# Side Chains at the Interface: A Minibinder for a STAS/SEC14 Protein

The surface this binder covers is mostly helical, a stretch of leucine and valine side chains interspersed with polar and acidic ones. It belongs to our target, a STAS/SEC14 domain-containing protein from Hymenobacter.

Target sequence: MQYDQVLSVLRLEWINGPDMSGLHTSSQQLLGLIRMLQVRHLLIDMNTVPDLSLADQVWLGDHWMPELVTLTLERLVLVIDSFRVHNQLAIDALHDLVQPGIRFDAQYFTDSEAALHWLTDGSRRLPALAAEWDARHRLAR

Starting binder, 64 residues: HVPMTPRQERIFRHVAKIFRPFRGDPALIEIFKPQFREVVEEYFPDLSEGEKQRLYEMMAAVGQ

Every structure and binding outcome here is computed, and none is measured.

At the start, binder residues V15, I18 and F19 on helix 1 and Q35, F36 and V39 on helix 2 gather around target L54. The binder's I11, V39 and Y43 meet target V58. Each design is made from, and compared with, the best so far, which we call the incumbent.

## The two binder helices

Is binding gained or reduced with K17M+I18Q?

Result: Reduced, by prediction. In helix 1, K17 rests against target D96, and I18 against target L54 and Q57. The variant cannot be placed reliably. Losing a positive charge near an aspartate could hurt, as could putting an amide against leucine, but we cannot separate the two.

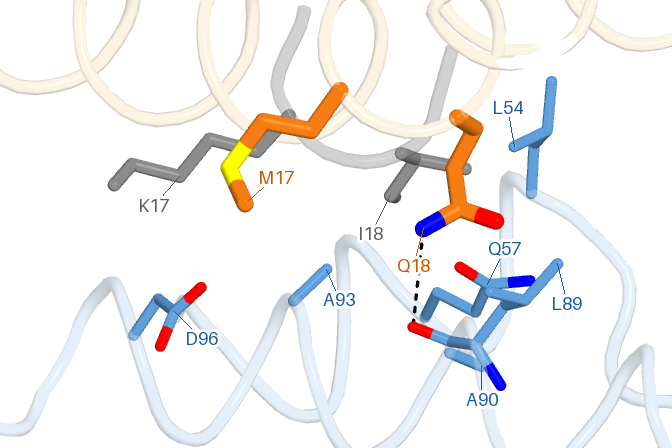
K17M+I18Q near target L54, Q57 and D96, with old side chains gray, new ones orange and target residues blue. The close-ups each come from a single predicted structure, whose polar contacts are dashed; the text counts only contacts that most of the models share.

Is F36Y deleterious to binding of the target?

Result: Yes, it is predicted to be deleterious. F36 lies against target L54, and tyrosine leaves the docking uncertain. Its added hydroxyl may be unwelcome in this nonpolar cluster.

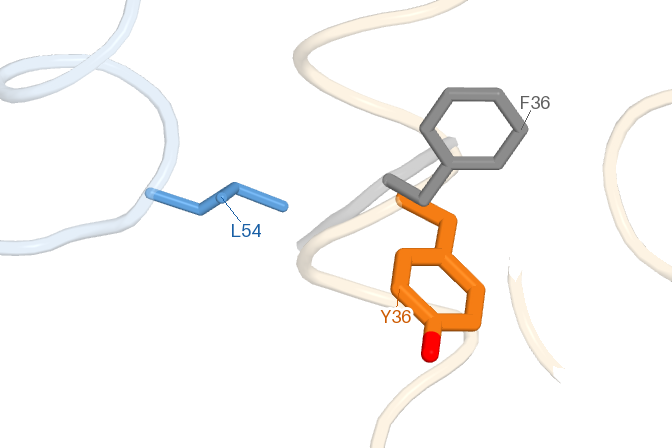
F36Y beside target L54.

With R10K+Y43H, does the binder become less sticky toward the target?

Result: Yes, less sticky, as modelled. R10 on helix 1 grazes target L97, while Y43 on helix 2 covers target V58. No dependable complex emerges. Histidine may cover valine less well, though either substitution could be responsible.

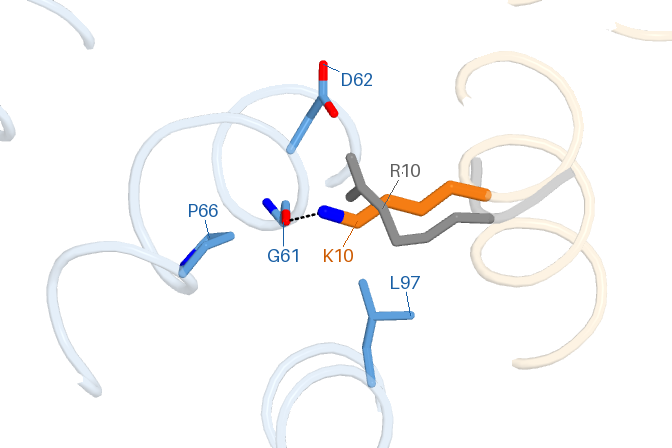
R10K with target G61, D62 and L97.

Is binding gained or reduced with R7S+H14Y?

Result: Predicted binding is reduced. Along helix 1, R7 forms a salt bridge with target D62, and H14 sits against target L94 and L97. Serine cannot keep that bridge and tyrosine may crowd the leucines, but without a trustworthy placement both explanations remain guesses.

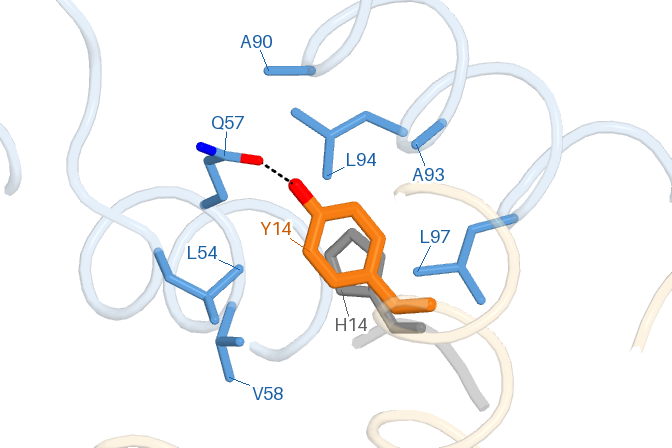
H14Y among target Q57, L94 and L97.

Is H14P+F36Y deleterious to binding?

Result: Yes, in the prediction. The residues facing target L94, L97 and L54 change, and the binder finds no clear seat. Proline tends to break helices, but F36Y is unfavorable alone, so proline's share is unknown.

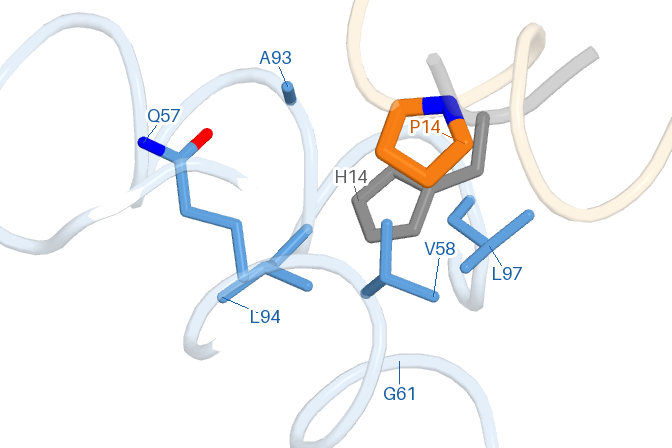
H14P near target A93, L94 and L97.

Does P34R make the binder less sticky?

Result: Yes, it is expected to be less sticky. P34, in helix 2, has no lasting contact with the target, and the variant's placement is uncertain. Contacts do not explain this loss. The starting binder remains the incumbent.

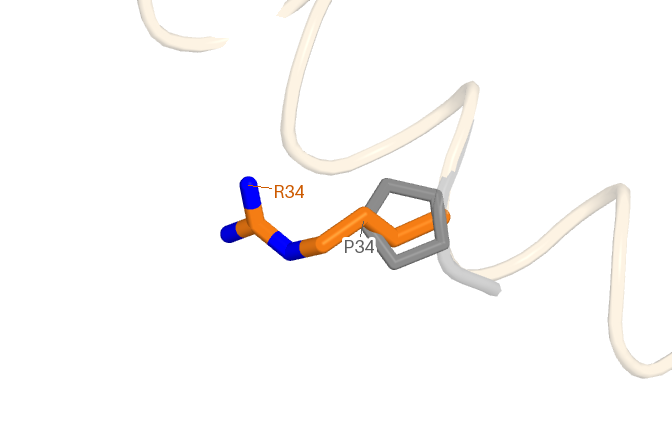
P34R, with no target residue close enough to draw.

## The flanks of the central patch

Is binding gained or reduced with R7H+L28M?

Result: Gained, by a large predicted margin, making this the incumbent. H7 replaces the salt bridge to target D62 with a hydrogen bond and close packing, which may suit a compact polar ring. Position 28, in helix 2, makes no consistent target contact before or after. For now, the credit belongs to the pair.

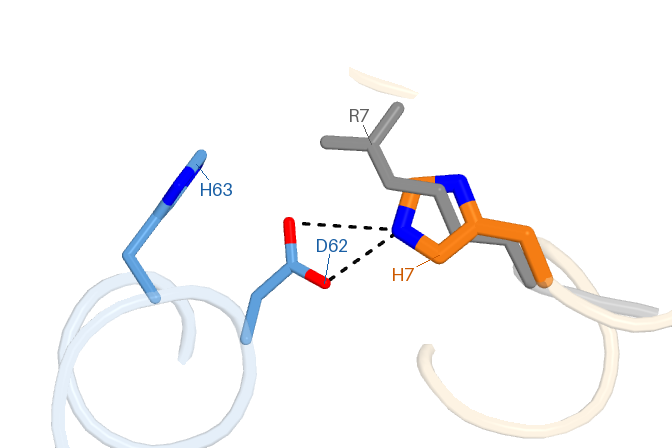
R7H beside target D62 and H63.

Is F22Y deleterious to binding?

Result: No; it is predicted to be advantageous, and joins the incumbent. This helix 1 ring stays against target L89 and adds a hydrogen bond to target H86. Compare F36Y: the same hydroxyl probably helps here because it finds a partner.

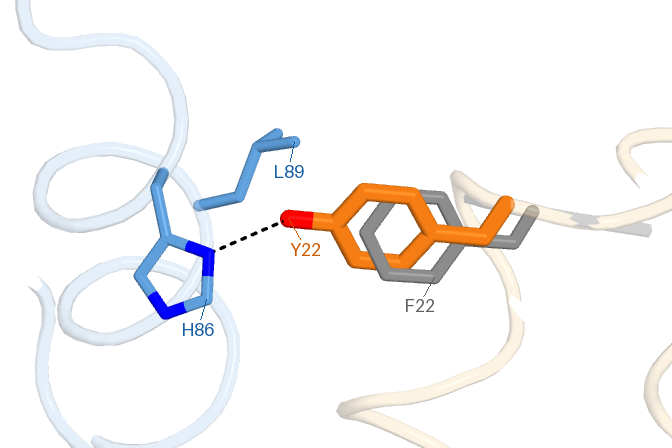
F22Y with target H86 and L89.

With H1S+F32L, does the binder become less sticky?

Result: No, it is computed to be stickier, and both substitutions carry forward. Position 1, in a loop, has no regular target contact either way. At position 32 in helix 2, leucine only brushes target L54, as phenylalanine does. The contacts leave this gain unexplained.

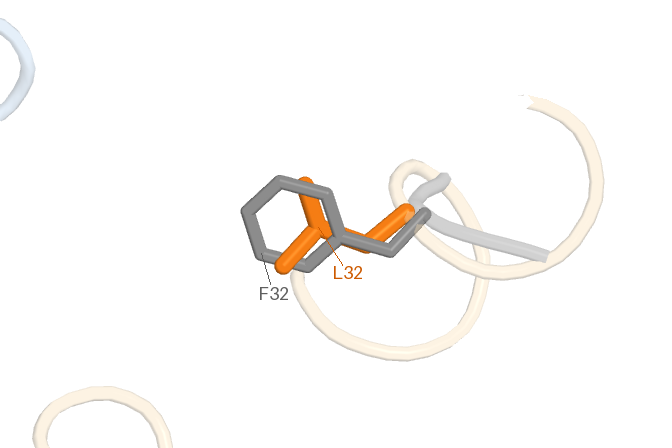
F32L, with no target residue within drawing distance.

Is binding gained or reduced with the reversion M28L?

Result: Reduced, in the model. M28 now lightly touches target H86, and leucine loses that touch. This isolates a benefit from methionine, perhaps through its longer reach, though so faint a contact may not be the whole reason.

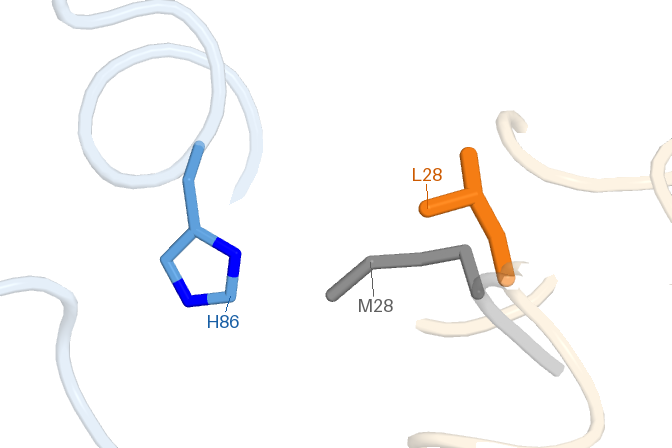
M28L near target H86.

## Along the face of helix 1

Is M4L+K17H deleterious to binding?

Result: Yes, predicted binding suffers. Loop position 4 stays clear of the target. K17 lies against target D96 and L97, making a salt bridge with the aspartate. H17 keeps the packing but loses the bridge. Binder H14, H17 and I18 pick up target A93, while I11 leaves target D62. The missing charge is a plausible cause, though not an isolated one.

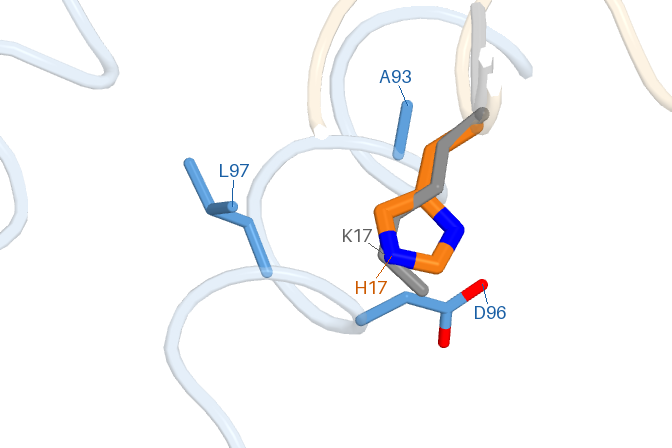
K17H with target A93, D96 and L97.

Does the P21I variant become less sticky?

Result: Yes, according to the prediction. Both side chains meet target L89, but other contacts shift. Binder H14 gains target A93 and a hydrogen bond to target Q57, while R10 loses target G61 and L97, and I11 loses target D62. Replacing proline may reposition the helix.

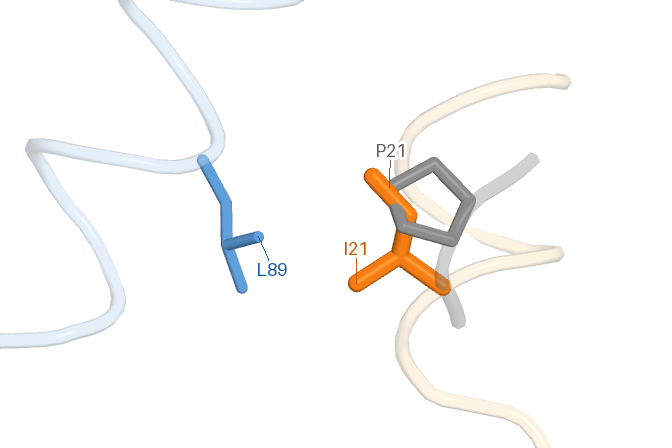
P21I beside target L89.

Is binding gained or reduced with R10F?

Result: Predicted binding is greatly reduced. In the incumbent, R10 leans on target L97 and hydrogen-bonds to the backbone of target G61. Phenylalanine touches both but cannot donate that bond, a likely cost. Binder F19 also loses target L54, and new helix 1 packing against target Q57 and A93 does not compensate.

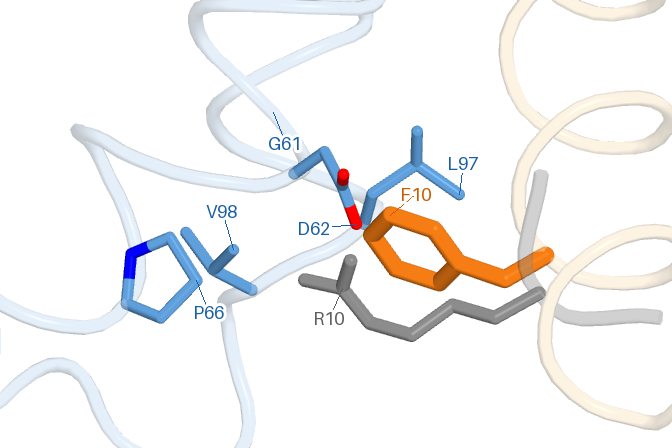
R10F near target G61, D62 and L97.

## Around the rim

Is E38V deleterious to binding?

Result: No, it is predicted to be about neutral, and the incumbent keeps E38. Neither side chain at this helix 2 position engages the target, which may be why removing the charge matters little.

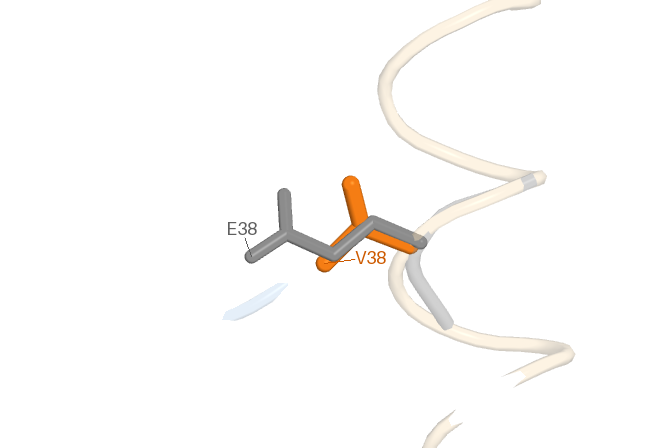
E38V, with no target residue near enough to show.

With Y22T, does the binder become less sticky?

Result: Yes, far less sticky by prediction, with no reliable bound arrangement. Threonine has a hydroxyl too, but is probably too short to reach target H86 or cover target L89 as tyrosine does.

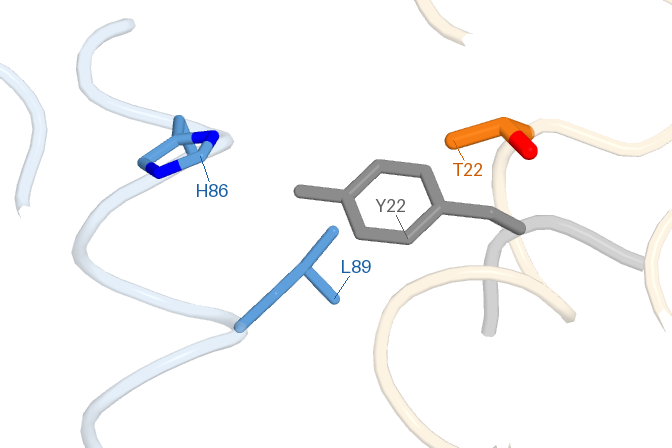
Y22T with target H86 and L89.

Is binding gained or reduced with H7L+R10A?

Result: Sharply reduced, as computed. Neither new side chain can supply the hydrogen bonds that H7 makes to target D62 and R10 to target G61, and the docking becomes uncertain. This fits a need for polar groups here, without telling us which substitution costs more.

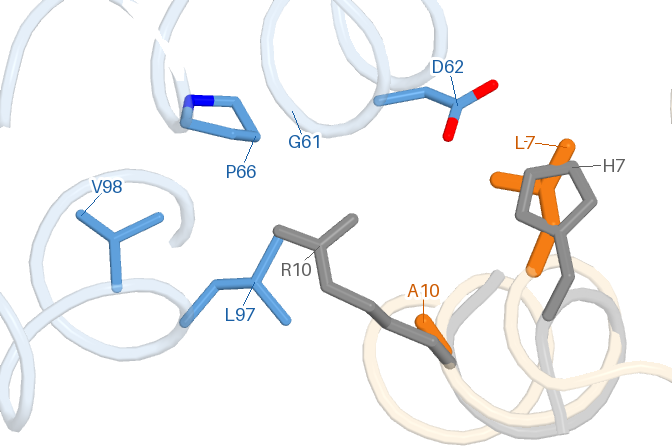
H7L+R10A laid onto the incumbent's pose, near target G61, D62 and L97.

Is R10M+L32M deleterious to binding?

Result: Yes, it is modelled as deleterious. M10 rests against target D62 and L97 but lacks the hydrogen bond to target G61, while M32 gives up a faint contact with target L54. The lost bond echoes R10F, although either substitution may contribute.

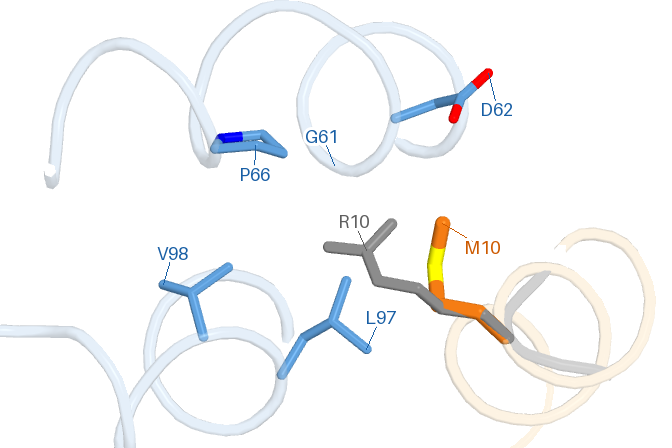
R10M near target G61, D62 and L97.

## The whole interface

The best design carries H1S+R7H+F22Y+L28M+F32L. It is predicted to bind far better than the start, with a confidently modelled interface.

Final sequence: SVPMTPHQERIFRHVAKIFRPYRGDPAMIEILKPQFREVVEEYFPDLSEGEKQRLYEMMAAVGQ

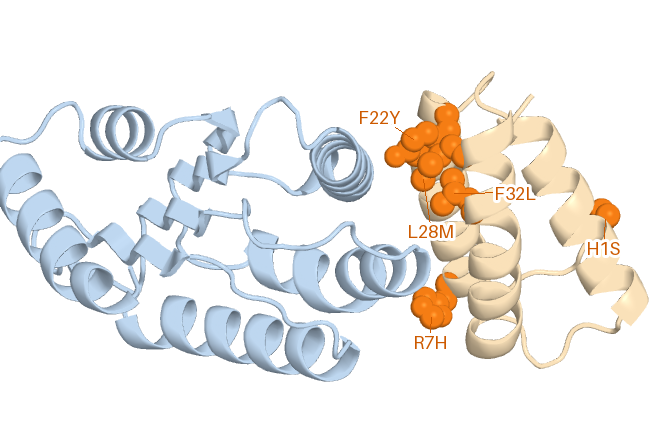
The final complex, target pale blue and binder pale orange, with side chains that differ from the start as orange spheres.

What does this target want? The predictions favor a largely nonpolar center: binder V15, I18, F19, F36 and V39 around target L54, and I11, V39 and Y43 over target V58. Binder Q35 hydrogen-bonds to the backbone of target L54, and H14 covers target L94 and L97.

Around that center, they favor side chains that both pack and make a polar bond: H7 to target D62, R10 to the backbone of target G61, K17 to target D96, and Y22 to target H86. Binder R20 also forms a salt bridge with target D96. Methionine is preferred to leucine at binder position 28, and the binder's P21 and P34 are worth keeping.

The predictions argue against tyrosine at binder position 36, a short side chain at 22, and a nonpolar one at 10. In these designs, extra packing does not make up for losing the polar bonds at the rim.